# Mutations in a minibinder against a bulb-type lectin domain

The target was a bulb-type lectin domain-containing protein from Trichomeriaceae.

Target sequence: MSDRVSVDERIHPGHAITSPSSEYTLIFQEDSNLVLYRNNDDGQEAIWASNTMHGEDESSENKSLILQGDGNFVLYGAEGETLWASGSGYEGVGSPFVVVQDDGNVCLYDDEVEGRHWETGTAQ

Starting binder sequence: MTRVQRLMFRPKARVLYDGEVYRLSSANSAKSKETGEWEERADVYLDGAKPRNAITLLEDEDFVILGE

Here is the predicted structure of the unmutated complex.
């Protein structure tokens, strides 16, 4: 299981990325919510969420999460509408990626552009 | 709905805070390290700055959503 999402990689509901130690999981859930969990022996504790869960009469079908070439990490609805975005677009995008870290933070970095471009701010 | 909840539906929103105009980076929920309680967070950055320079506003901060 990968710890990161690369540019233009499209993530569908049910897909997860997990920190190298397996202590943290970012999952695009079947209820359309994007949730960061802390994993422990008894299960999982949610510590961050996008709050994009759908109602009982809706589904996650054809929704997607993508790290775009403009540096924005975006969750799209079935009709292409933006449901959530990191809002992190920047100029001169090189090779961006979103990584789930063993400290509990989820960060957007770029191998060619120094600095942390976005984070969940959840370092434990 | 709270102001931060309304921001969740407005990815290009601006807010007035401490006399300055900020742009929305993202709005989310996260557990507070201090209290363990869920809090809704608006990450905002000064107009003209970069998203990496964002600060976090909570619902109890004195900000106004512009263009409402």
């Amino acid at each position: 299981m990968s710890d990161r999402v690369s540019v233009d990689e499209r993530i569908h509901p049910g897909h997860a990325i997990t920190s190298p130690s397996s202590e943290y999981t970012l999952i695009f859930q079947e209820d359309s919510n994007l949730v960061l969990y802390r994993n422990n022996d008894d299960g999982q504790e949610a510590i961050w969420a996008s709050n994009t869960m759908h109602g009982e009469d809706e589904s996650s079908e054809n929704k997607s999460l993508i790290l775009q070439g403009d540096g924005n990490f975006v969750l799209y609805g079935a009709e292409g509408e933006t449901l959530w975005a990191s809002g992190s677009g920047y100029e001169g995008v090189g090779s961006p990626f979103v990584v789930v870290q063993d400290d509990g933070n989820v960060c957007l970095y770029d191998d060619e552009v120094e600095g942390r471009h976005w984070e969940t701010g959840t370092a434990q | 709905m709270t102001r931060v909840q309304r921001l969740m539906f407005r990815p290009k929103a601006r807010v007035l805070y401490d006399g300055e105009v900020y742009r929305l980076s993202s709005a989310n929920s996260a557990k507070s390290k201090e209290t363990g309680e869920w809090e809704e967070r608006a990450d905002v950055y000064l107009d003209g700055a970069k998203p990496r320079n964002a600060i976090t506003l909570l619902e109890d901060e004195d900000f106004v959503i512009l263009g409402e």

All structures and outcomes described here were predicted by computation, and none was measured in an experiment.

## Ser26Phe + Ser29Val + Lys31Asn

The first variant changed three residues on the binder's second strand. Their original contacts were unknown, since the starting design could not be placed reliably on the target. Predicted binding was reduced relative to this parent (the best design so far). The variant's placement was also uncertain, leaving the drop unexplained.

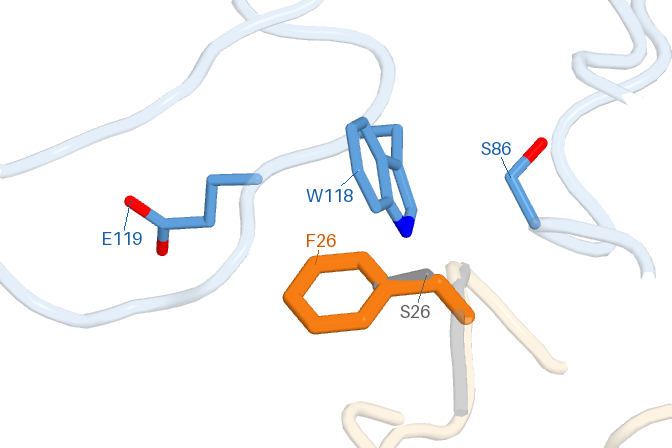
Ser26Phe near target Ser86, Trp118 and Glu119, with the parent overlaid on the variant's pose, the old side chain gray, the new one orange and target residues blue. Each close-up shows one of several predicted models, with close polar atoms joined by dashes; only those that persist from model to model count as bonds in the text.

## Arg52Gly

Binder Arg52, a loop residue with no established contacts, lost its side chain. Predicted binding was essentially unchanged and the pose remained unresolved, so the starting design stayed the parent.

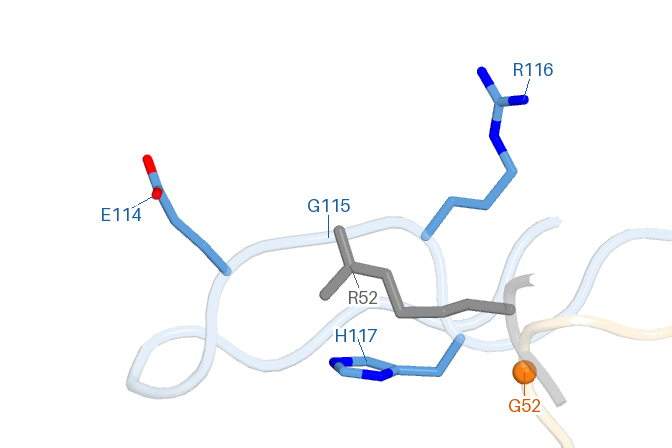
Arg52Gly beside target Glu114, Gly115, Arg116 and His117.

## Asn28Leu

Binder Asn28, on the second strand and without known partners, became a leucine of similar size. The variant scored below the parent. The polar amide may have mattered, but there was no dependable pose to show how.

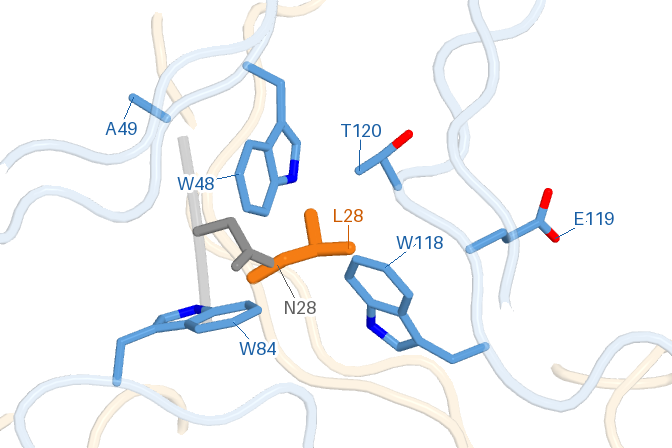
Asn28Leu with target residues including Trp48, Trp84 and Trp118.

## Ser29Phe + Lys31Asn + Pro51Ser

Two second-strand mutations were combined with one at binder loop residue Pro51, all at sites with undefined contacts. Together they were predicted to diminish binding. The modelled complex was too uncertain to suggest a cause.

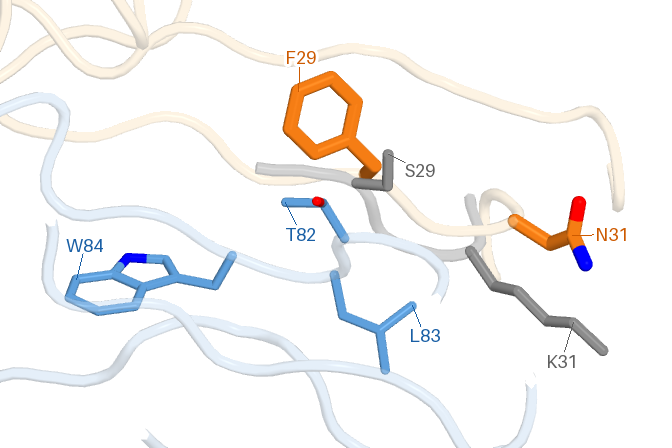
Ser29Phe and Lys31Asn near target Thr82, Leu83 and Trp84, with the parent overlaid on the variant's pose.

## Asn28Met + Ser29Met + Arg52His

Two methionines entered the binder's second strand and a histidine entered the loop, again replacing residues with unknown partners. Predicted binding fell, and no trustworthy interface emerged to explain why.

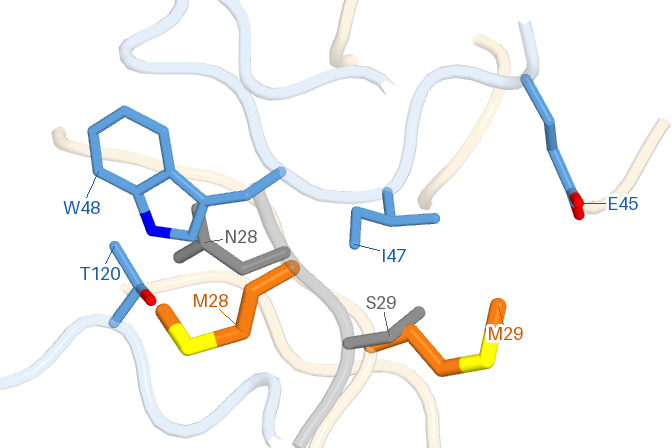
Asn28Met and Ser29Met near target Glu45, Ile47, Trp48 and Thr120, with the parent overlaid on the variant's pose.

## Met8Lys

Binder Met8, in the first helix and with no assignable contacts, became lysine. This variant scored above the starting design and became the parent. The binder now had a credible pose, in which Lys8 hydrogen-bonded to the backbone of target Asn51. Lysine's amine can donate a bond that methionine's side chain cannot, which probably helped settle the binder's orientation.

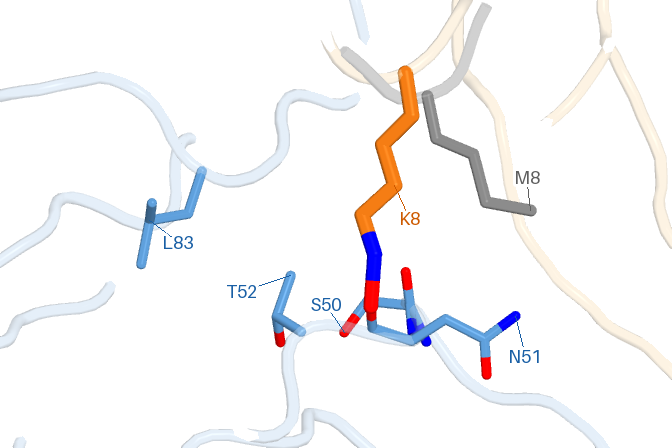
Met8Lys with target Ser50, Asn51, Thr52 and Leu83.

## Ser29Val

Binder Ser29, here changed to valine, had paired its backbone with target Ala49 and hydrogen-bonded to target Asn51. Predicted binding was greatly improved, and the mutation was carried forward.

Val29 kept the backbone pairing and traded the other bond for packing against both target residues. Its short, branched side chain favors strands, so it likely supported the pairing while adding a snug nonpolar contact. The same mutation had appeared in the first variant, where its companions or the absence of binder Lys8 may have masked its value.

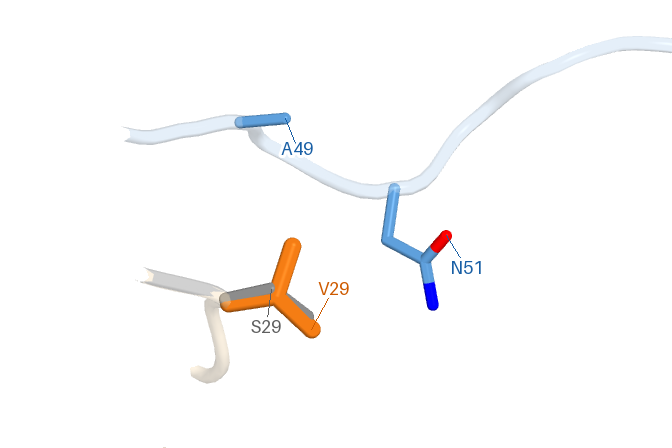
Ser29Val beside target Ala49 and Asn51.

## Asn28Trp + Ala30Met + Trp38Met

All three original binder residues rested against target Trp48. Asn28 also hydrogen-bonded to target Trp84, while Trp38, on the third strand, covered target Ala46 and Ile47. The variant scored far below the parent and could no longer be placed reliably. Crowding at positions 28 and 30 or loss of aromatic packing at 38 could each have been responsible.

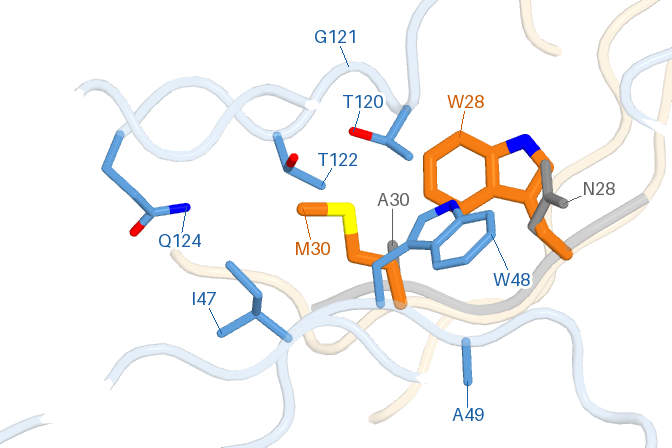
Asn28Trp and Ala30Met overlaid on the parent's pose, near target residues including Ile47, Trp48 and Thr120.

## Val29Trp

Tryptophan replaced binder Val29, which lay against target Ala49 and Asn51. Predicted binding was reduced. Trp29 preserved the backbone bond to Ala49 and the contact with Asn51, but no longer packed against Ala49. A compact side chain seemed to fit better, consistent with the earlier combinations containing phenylalanine or methionine here.

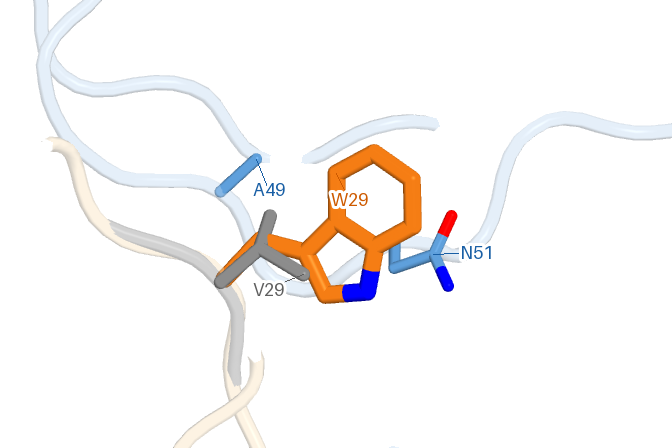
Val29Trp beside target Ala49 and Asn51.

## Arg52Gly on the Met8Lys + Ser29Val parent

In this parent, binder Arg52 hydrogen-bonded to the backbone of target Glu114 and leaned on target Gly115 and His117. Changing it to glycine was predicted to diminish binding.

Gly52 exchanged those contacts for a backbone-to-backbone bond with His117, apparently too little compensation. Binder Pro51 also lost its packing against target Gly87, and binder Asn28 switched its hydrogen bond from target Trp84 to Trp48.

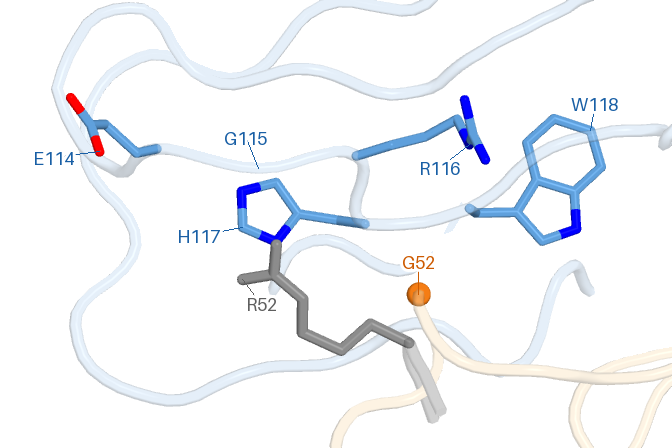
Arg52Gly alongside target Glu114 through Trp118.

## Gln5Glu + Phe9Pro + Arg52Gly

The same arginine was removed together with binder Gln5, a helix residue that grazed target Asn51, and binder Phe9, a loop residue without a persistent contact. Predicted binding was improved, and all three mutations passed into the new parent.

Glu5 hydrogen-bonded to target Asn51, Pro9 brushed target Thr82 and Leu83, and Gly52 again paired with the backbone of target His117. Binder Lys8 and Ser26 gained packing against target Trp84, as did binder Pro11 against target Ala85, although binder Lys31 stopped packing against target Ile47.

Since Arg52Gly alone had scored below the same parent, the gain probably depended on one or both of the other mutations, perhaps through closer seating of the helix and its adjoining loop.

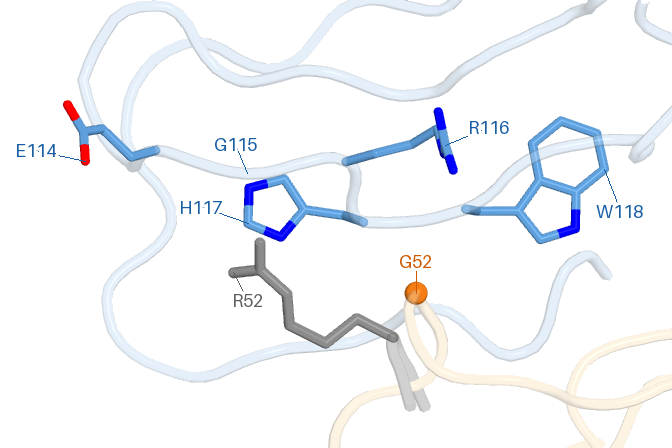
Arg52Gly in the triple variant, with target Glu114 through Trp118.

## Lys12Asn + Asn28Glu + Gly67Asp

Binder Lys12, on the first strand, had only skimmed target Gly89, and binder loop residue Gly67 had no lasting contact. Binder Asn28 lay against target Trp48 and hydrogen-bonded to target Trp84. Mutating all three sharply reduced predicted binding and left the pose undefined. This variant alone could not separate their effects.

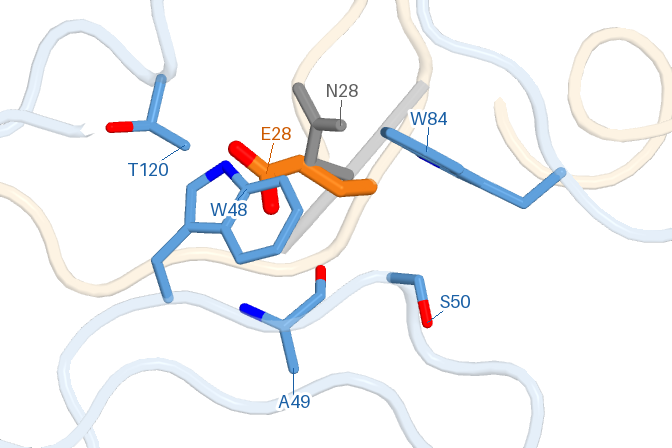
Asn28Glu overlaid on the parent's pose, with target Trp48, Ala49, Ser50, Trp84 and Thr120.

## Asn28Glu

Binder Asn28, the partner of target Trp48 and Trp84, was next changed to glutamate by itself. The variant scored far below the parent and lacked a reliable pose, so this mutation was enough to account for the preceding drop. A longer, charged side chain was probably hard to accommodate beside the tryptophans, where it would have to shed water without an obvious countercharge.

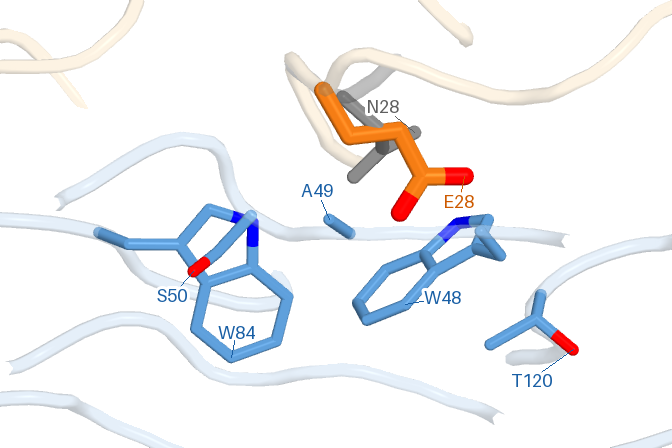
The single Asn28Glu variant overlaid on the parent's pose, near target residues including Trp48 and Trp84.

## Lys12Asn + Ala49Asp + Ala54Phe

This variant altered binder Lys12, in light contact with target Gly89, and two binder loop alanines that did not steadily touch the target. Predicted binding was about the same, and the parent was retained.

Asn12 hydrogen-bonded to the backbone of target Gly87, Phe54 packed against target Glu119, and Asp49 found no stable partner. Binder Arg41 gained a bond to the backbone of target Thr120, but binder Ser26 and Asn28 lost theirs to target Trp118 and Trp84, respectively. The gains and losses may have cancelled.

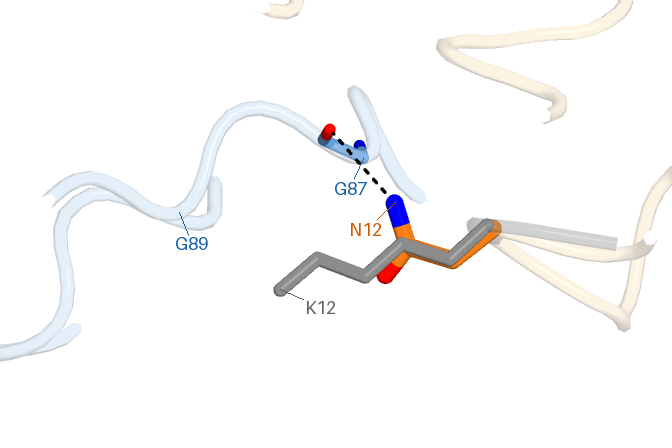
Lys12Asn beside target Gly87 and Gly89.

## Asn28Glu + Val44Ile + Ala49Asp

Binder Asn28, next to target Trp48 and Trp84, was mutated along with the binder's third-strand Val44 and loop Ala49, neither of which held a target contact. Predicted binding was greatly reduced, with no convincing placement. Glu28 was the likely cause, given its effect alone.

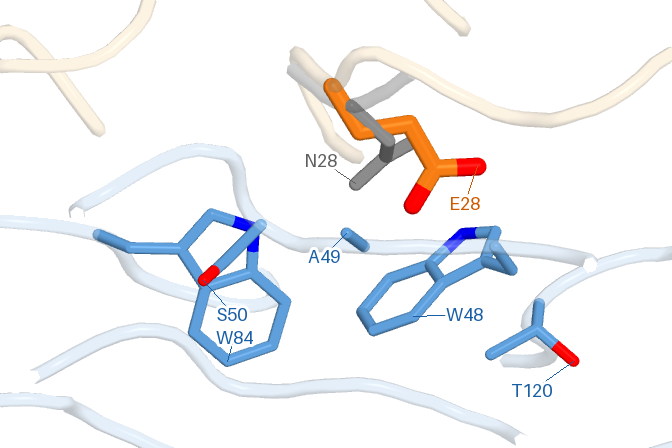
Asn28Glu superimposed on the parent's pose, among target Trp48, Ala49, Ser50, Trp84 and Thr120.

## Asn28Glu + Val44Ile + Glu61Asp

The same mutation beside the target tryptophans came with conservative swaps at binder Val44 and loop residue Glu61, both lacking regular target contacts. The combination was predicted to diminish binding severely. Its pose was indeterminate, as in every variant carrying Glu28, so little could be learned about the other mutations.

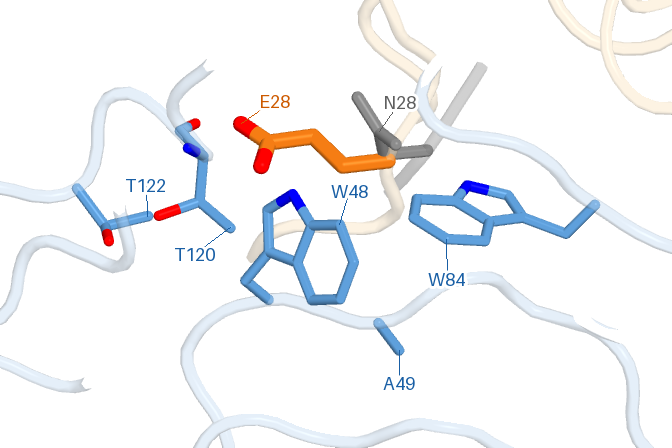
Asn28Glu overlaid on the parent's pose, with target Trp48, Ala49, Trp84, Thr120 and Thr122.

## Lys12Asn

Binder Lys12, which just reached target Gly89, was changed to asparagine alone. Predicted binding was effectively unchanged, and the mutation was not kept. Asn12 made only a glancing contact with target Gly87, suggesting that this peripheral position contributed little with either side chain.

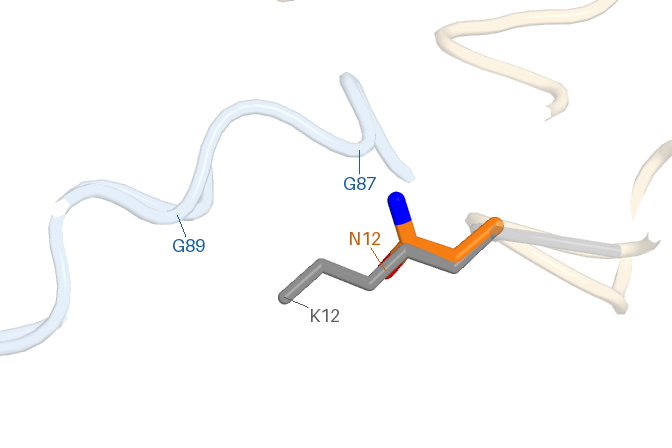
The single Lys12Asn mutation with target Gly87 and Gly89.

## Gln5Glu + Met8Lys + Phe9Pro + Ser29Val + Arg52Gly

The best design overall carried these five mutations, scored far above the starting design and had a confidently predicted interface.

Final binder sequence: MTRVERLKPRPKARVLYDGEVYRLSSANVAKSKETGEWEERADVYLDGAKPGNAITLLEDEDFVILGE

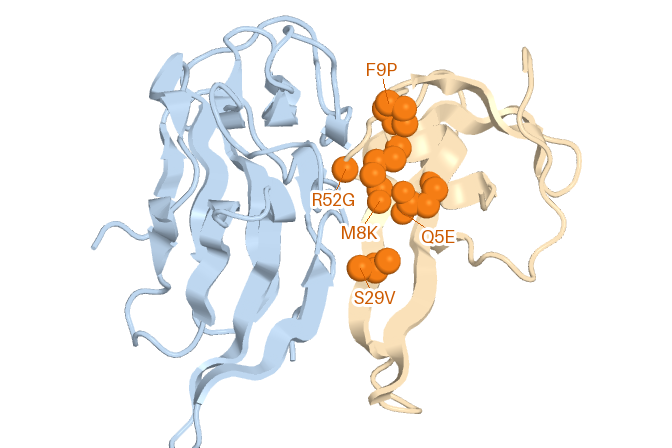
The whole final complex, with the target pale blue, the binder pale orange and side chains that differ from the start as orange spheres.

The predictions favored an interface built on the binder's second strand, where Ser25, Val29 and Lys31 paired backbones with target Gly87, Ala49 and Ile47, respectively. Binder Lys31 also formed a salt bridge with target Glu45. Binder Asn28, Ala30 and Trp38 gathered around target Trp48, while binder Ser26 packed against target Trp84 and hydrogen-bonded to target Trp118.

The clearest predicted preferences in the binder were a small neutral amide at 28, a compact branched hydrophobe at 29, and a lysine at 8 reaching the backbone of target Ser50 and Asn51. Binder Glu5, Pro9 and Gly52 were favored only as a set. The predictions argued against leucine and especially glutamate at 28, bulky residues at 29, removing Arg52 alone once the pose was established, and remodelling several contacts with target Trp48 at once.